The target was an ArgP/LysG family DNA-binding transcriptional regulator from Pseudomonadota.

Target sequence: MLDSRFIAFEAVVREGSFEQAARSLSLTQSAVSQRIRQLESDLGQVLLMRTKPVRPTPAGRRLLPYLSQMRLLQTEADRALQSGGGSGAMRLSVGVNADSFATWFWPAVAPVVAQEGVVLDCVLDDQDHTHALLASGEVLGCVSTRREPMRGCVALRLGVMRYRCIGSEAFRRRHFPRGLSRSALGRAPAIVFGRHDDMHEAFLLHHFGLDKGQFPYHVVPSSEGFVAVASAGLGYGFIPELQVATQLADGGLIDLAPDKHEDVTLFWHHWEVQSPVMTKLCGAIVEGAGKVLPR

Starting minibinder sequence: MTIKEQRNEIFDQLKLIMRNMAKHFELSDDGVAEMYDYFDEMDDIIDNDDDSLEEIVLYVFSVFLRYLFFVYRSR

Predicted structure:
Amino acid sequence: MLDSRFIAFEAVVREGSFEQAARSLSLTQSAVSQRIRQLESDLGQVLLMRTKPVRPTPAGRRLLPYLSQMRLLQTEADRALQSGGGSGAMRLSVGVNADSFATWFWPAVAPVVAQEGVVLDCVLDDQDHTHALLASGEVLGCVSTRREPMRGCVALRLGVMRYRCIGSEAFRRRHFPRGLSRSALGRAPAIVFGRHDDMHEAFLLHHFGLDKGQFPYHVVPSSEGFVAVASAGLGYGFIPELQVATQLADGGLIDLAPDKHEDVTLFWHHWEVQSPVMTKLCGAIVEGAGKVLPR
Amino acid sequence: MTIKEQRNEIFDQLKLIMRNMAKHFELSDDGVAEMYDYFDEMDDIIDNDDDSLEEIVLYVFSVFLRYLFFVYRSR
């Protein structure tokens, strides 16, 4: 049965390990290995490299995106002919950056998710990892800053996300009573997404000559967490203007550098050929982003 | 949308997936012509097969996939 062998192949690539794939499928390692050998024999191609982690060969890599598209098509076929008896809701996996997830993404997709009986796996990761997941077929689309699509994909412009340097008024009075200066920024706690936050680091280096390691920081790996920490008066950081528009208007948060901003252009990447449900989802993403993200 | 219209849409999407695979695997003009001959056989299978739509879709894809890797190996 080729379907079970494709499933075994995909699981080994996803987990990077025969053992972990076997656990995820409730199979023995020998059963997984046998299904892989049968698939490779049937296709006349080696599909996996025995590295740590286990990785697909060039042939295996070419196959993966079409297995994911095929799985969706089989699910659609099952739903079209067999109402009520099959598996539950259709599961779709998408890559989304944290700031889009926290703001415009869910309102955009909610109607399609509700109407089509879809559940989403949203993978929140950096764009390099989400593009690797798109290439392997693990996600069917991703939000990214890359303008150029990989072969077989398209990239659709979503719009611009504008970031402001945000803190509370209390934080500004305590740390920046005379405005931003190199000295003050060297002592005022920043809010960064990870130990390497390119936007924050570039801002401080380019405008004030501060390098990483020359300023204190909270590591807050959450878009919502940035707003919470800034609102508590504990730090300042780069936050989407869209996310804090109300707090900026009522003075609960302030723009510490009103003459400066950072603009990020976002694109939706997906494979050219999609199931009907993915076409509706892609349309909703592009339309929904267009309503809230400036050109 | 009727069940018949949904079925036809699914097979049209399957053909589009197969055409994209042929491009990605860089089939020759002769290989592309053979793919279109297979689409005609596929239509016959779909019309005359008692298997579920899901099973037919898997069967058609698997046969095409073996052909693609056979051509890929032969280069």

Nothing was measured in the laboratory: all structures and effects on binding were computed.

The first variant was Q13L/L16W/E54L. In the starting binder, our initial baseline, Gln13 rested against target Leu73, Leu16 met target Val273, and Glu54 sat near the target's like-charged Asp3 and Asp78. The variant was predicted to associate far less readily than the baseline. It could not be placed reliably on the target, so there were no contacts to explain the loss or single out a mutation.

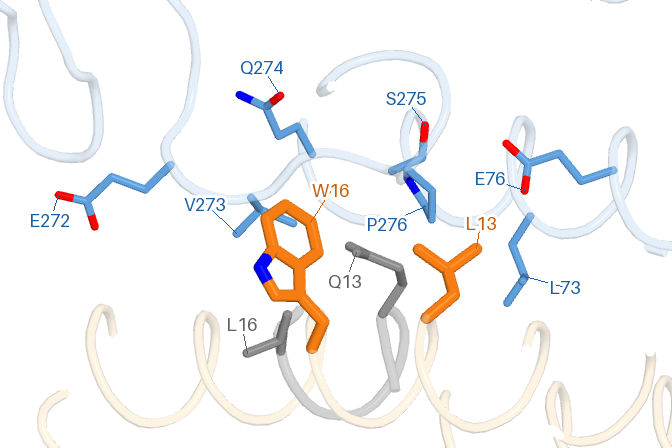
Q13L and L16W are shown near target Leu73, Val273 and Pro276, with old side chains in gray, new ones in orange and target residues in blue. Here and below, any dashes link polar atoms that lie close in one sampled model; the discussion ignores those that don't recur across predictions.

Next came H24E, in the binder's first helix, where His24 touched target Arg62 and hydrogen-bonded to Tyr66. This binder was a far stronger predicted hit and became the baseline. Glu24 kept the Tyr66 bond and engaged Arg62 through a salt bridge and a backbone hydrogen bond. The pose also shifted, bringing binder Leu16 and Asn20 onto target Glu272. Either the charge pairing or the new seating could have helped.

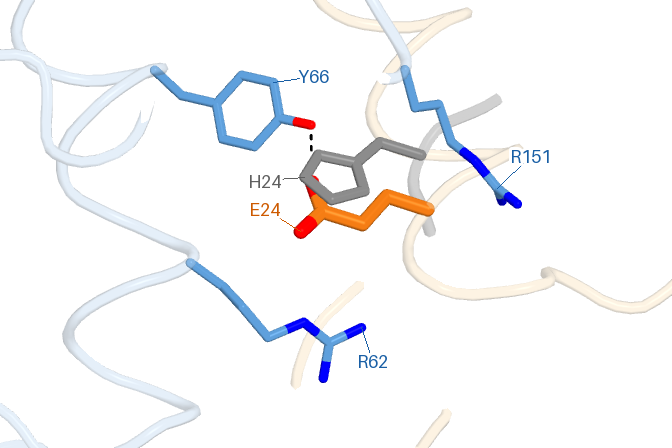
H24E is shown with target Arg62, Tyr66 and Arg151.

E24D shortened the glutamate that held target Arg62 and Tyr66. The computed affinity hardly moved, and Glu24 stayed. Asp24 kept the Tyr66 contacts but lost those to Arg62, which suggested that the salt bridge alone did not account for the earlier gain.

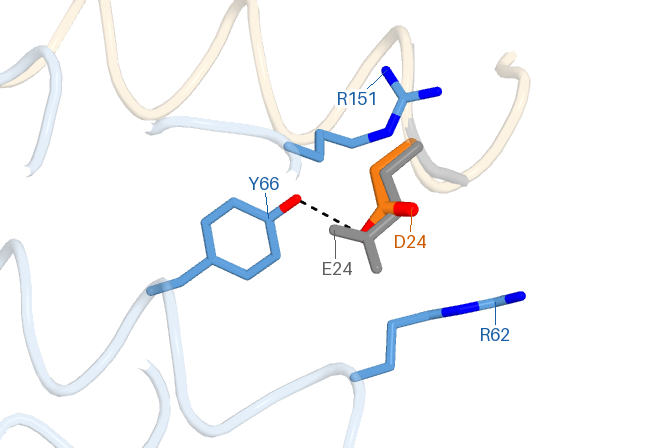
E24D is shown beside target Arg62, Tyr66 and Arg151.

Q13Y replaced a glutamine that now touched target Leu73 and Val273 and hydrogen-bonded to the backbone of Gln274. The variant was expected to associate far less readily than the baseline. Tyr13 reached further, to target Ser275 and Pro276, but the binder shifted. Despite new salt bridges elsewhere, its Leu16 left target Glu272 and its Glu24 lost the hydrogen bond to Tyr66. The ring was perhaps too bulky for the previous seating.

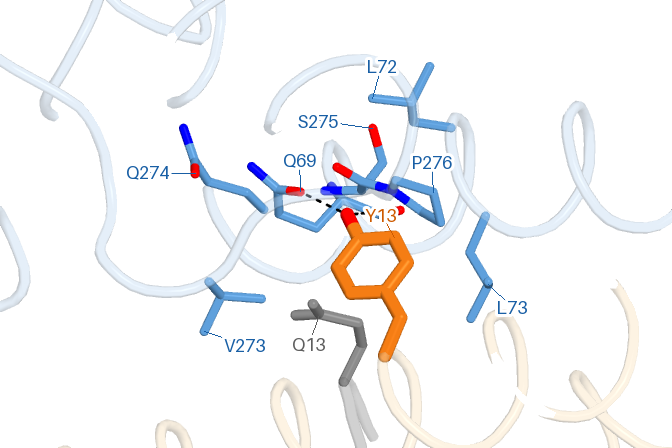
Q13Y is shown with target Leu73, Val273, Gln274, Ser275 and Pro276.

R7L/I17L/R75Q changed three binder sites. Arg7 had no stable partner, Ile17 lay against target Gln69, Met70 and Val273, and the terminal Arg75 sat near target Arg62. The result was a far stronger predicted hit, and all three mutations entered the baseline. Leu7 met target Ala77, Leu17 added Tyr66, and Gln75 only grazed the target. Binder Glu24 now paired with target Arg151. Better nonpolar packing and less charge repulsion were both plausible causes, though no mutation was tested alone.

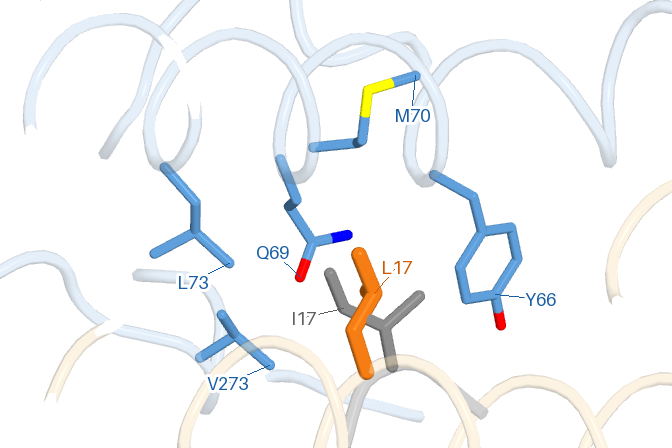
I17L is shown among target Tyr66, Gln69, Met70, Leu73 and Val273.

Then came I3K/L7R/F69L. Binder Ile3 skimmed target Ala80, Leu81 and Gly84, Leu7 touched Ala77, and Phe69, in the third helix, covered target Phe6, Asp42 and Leu43. Modelled affinity stayed about level, so the baseline was kept. Lys3 remained peripheral and Arg7 found no steady partner, while Leu69 kept the ring's contacts and added target Leu2. Unless the effects cancelled, neither Leu7 nor an aromatic ring at 69 was essential.

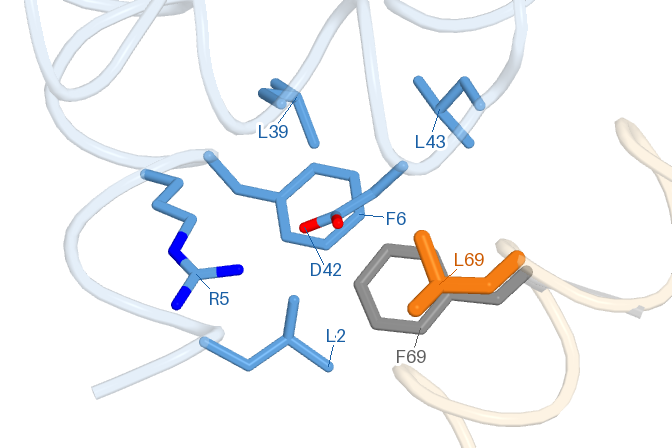
F69L is shown with target Leu2, Phe6, Asp42 and Leu43.

I3M altered just the isoleucine that brushed target Ala80, Leu81 and Gly84. This variant was predicted to associate about as readily as the baseline and was not retained. Met3 settled more fully against Ala80 and Leu81, but extra contact at this edge apparently mattered little.

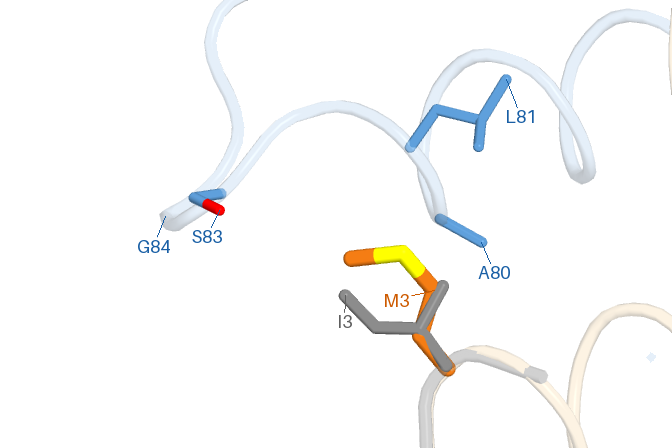
I3M is shown near target Ala80, Leu81, Ser83 and Gly84.

E24Y replaced the glutamate lying against target Tyr66 and paired with Arg151. The binder was a comparable hit in the predictions, and Glu24 remained. Tyr24 lay against target Arg62, Tyr66 and Arg151, so ring packing may have made up for the salt bridge. A negative charge did not appear necessary here.

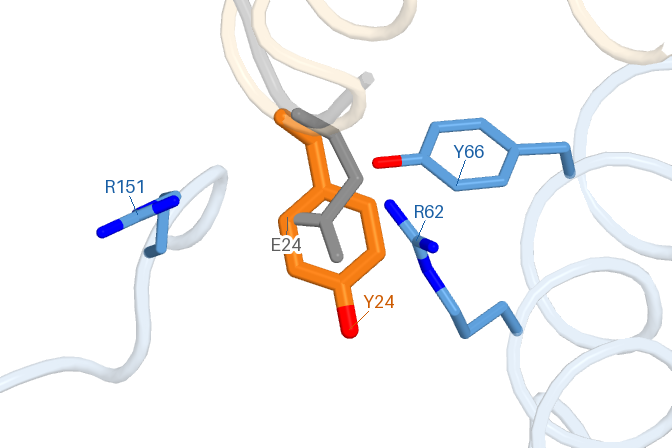
E24Y is shown with target Arg62, Tyr66 and Arg151.

Y72F removed a hydroxyl from the third helix. Binder Tyr72 nestled among target Leu43, Gln45, Ala59 and Leu63, hydrogen-bonding to the backbones of the last two. Predicted affinity barely changed, and the baseline stood. Phe72 lost those two bonds but kept the packing with Leu43 and Leu63 and its own backbone bond to Gln45. The hydroxyl therefore seemed dispensable.

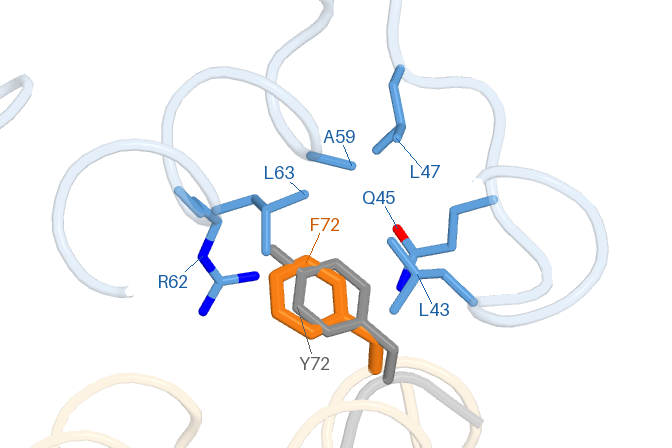
Y72F is shown among target Leu43, Gln45, Ala59 and Leu63.

I3V/Q13E/L58D changed the binder's peripheral Ile3, its Gln13, which touched target Leu73 and Gln274, and its Leu58, which had no lasting contact. The variant was computed to associate about as readily as the baseline and was set aside. Val3 met target Ala80 and Leu81, and Asp58 scarcely reached target Met1. Glu13 preserved glutamine's contacts, including the bond to the Gln274 backbone, probably helped by its similar shape.

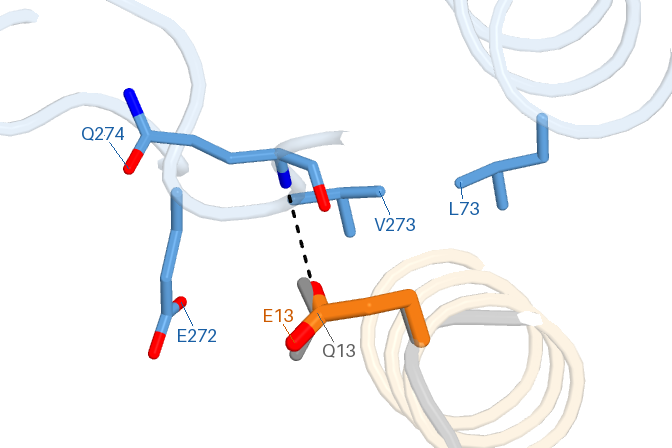
Q13E is shown with target Leu73, Glu272, Val273 and Gln274.

F61Y added a hydroxyl to a third-helix ring resting on target Met70, Leu73 and Gln74. This was a comparable predicted hit, so Phe61 stayed. Tyr61 gained a hydrogen bond to the backbone of Gln74 and gave up Leu73, in what looked like an even trade.

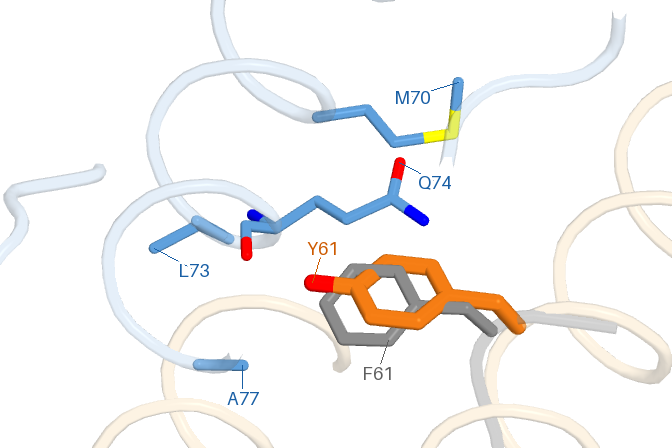
F61Y is shown beside target Met70, Leu73, Gln74 and Ala77.

L16S replaced the first-helix leucine that leaned on Glu272 and Val273 in a target loop. Computed affinity moved downward, and Leu16 was kept. Ser16 only just reached Val273, and binder Glu24 exchanged its salt bridge with target Arg151 for a hydrogen bond to Tyr66. A small polar side chain probably could not cover the loop as leucine had.

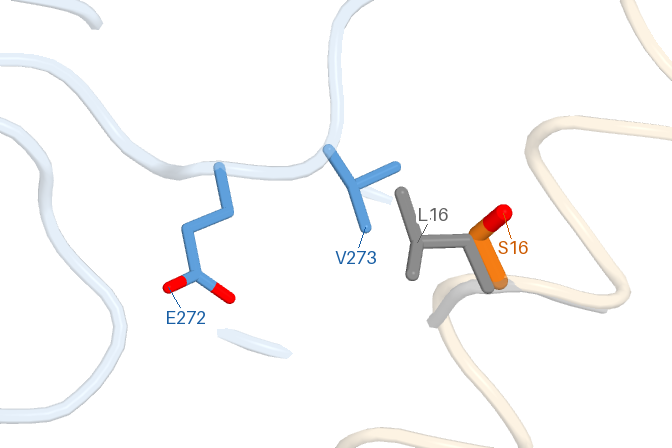
L16S is shown with target Glu272 and Val273.

L7Y/L14F/L53Y turned three binder leucines into aromatics. Leu7 had touched target Ala77, Leu14 had met Leu73, and Leu53 had grazed Leu81. The variant was predicted to associate less readily than the baseline and was dropped. Tyr7 spread over target Ala77, Ala80 and Leu81, Phe14 kept Leu73, and Tyr53 engaged Leu81. However, binder Ile10, Glu24 and Phe61 lost target Pro276, Arg151 and Leu73, respectively. The added bulk may have disturbed the surrounding fit, though no single ring could be blamed.

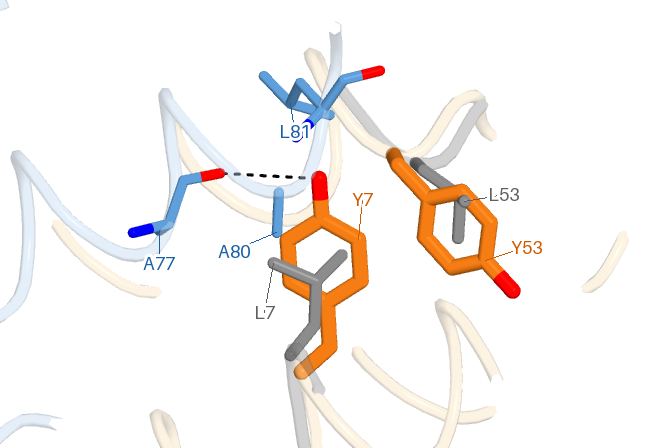
L7Y and L53Y are shown near target Ala77, Ala80 and Leu81.

Q13E/E24Y/Y72W changed binder Gln13, beside target Leu73 and Gln274; Glu24, beside Tyr66 and Arg151; and Tyr72, among Leu43, Gln45, Ala59 and Leu63. This binder was a far weaker predicted hit than the baseline. Trp72 reached target Arg62 and Tyr66, which Tyr24 also touched, while Glu13 lost its bond to target Gln274 and binder Leu17 left Met70. Because Q13E and E24Y had been tolerated in separate variants, the bulky tryptophan was the natural suspect, although the combination itself could have been responsible.

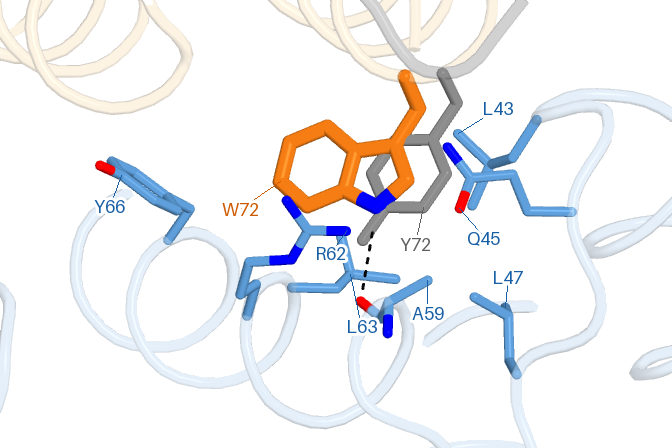
Y72W is shown among target Leu43, Gln45, Ala59, Arg62, Leu63 and Tyr66.

The best design overall thus carried R7L/I17L/H24E/R75Q and was predicted to bind far better than the start.

Final sequence: MTIKEQLNEIFDQLKLLMRNMAKEFELSDDGVAEMYDYFDEMDDIIDNDDDSLEEIVLYVFSVFLRYLFFVYRSQ

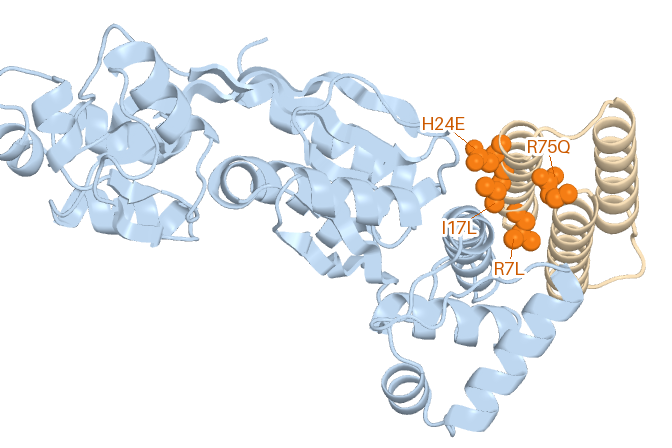
The whole final complex is shown with the target in pale blue, the binder in pale orange and the side chains that differ from the start as orange spheres.

So what did this target want? The predictions favored a largely nonpolar face built from two helices. On the first, binder Ile10, Leu14, Leu17, Met21 and Phe25 lined the target helix bearing Tyr66, Met70 and Leu73, while Leu16 covered the loop at Glu272 and Val273. On the third, binder Val57, Phe61 and Phe64 met that same target helix, and Leu65, Leu68, Phe69 and Tyr72 covered the patch around target Phe6, Leu43 and Leu63.

Within the binder, the predictions favored leucine over serine at 16, a glutamine-sized side chain at 13, and tyrosine or phenylalanine at 72. At 24, glutamate did far better than histidine, with aspartate and tyrosine comparable to glutamate. Leu7, Leu17 and an uncharged residue at 75 were favored as a set, while position 3 was permissive and 61 accepted either phenylalanine or tyrosine. The changes to avoid were tyrosine at 13, aromatics at 7, 14 and 53 together, and possibly tryptophan at 72, since the extra local contacts of these larger rings came with losses elsewhere in the modelled interface.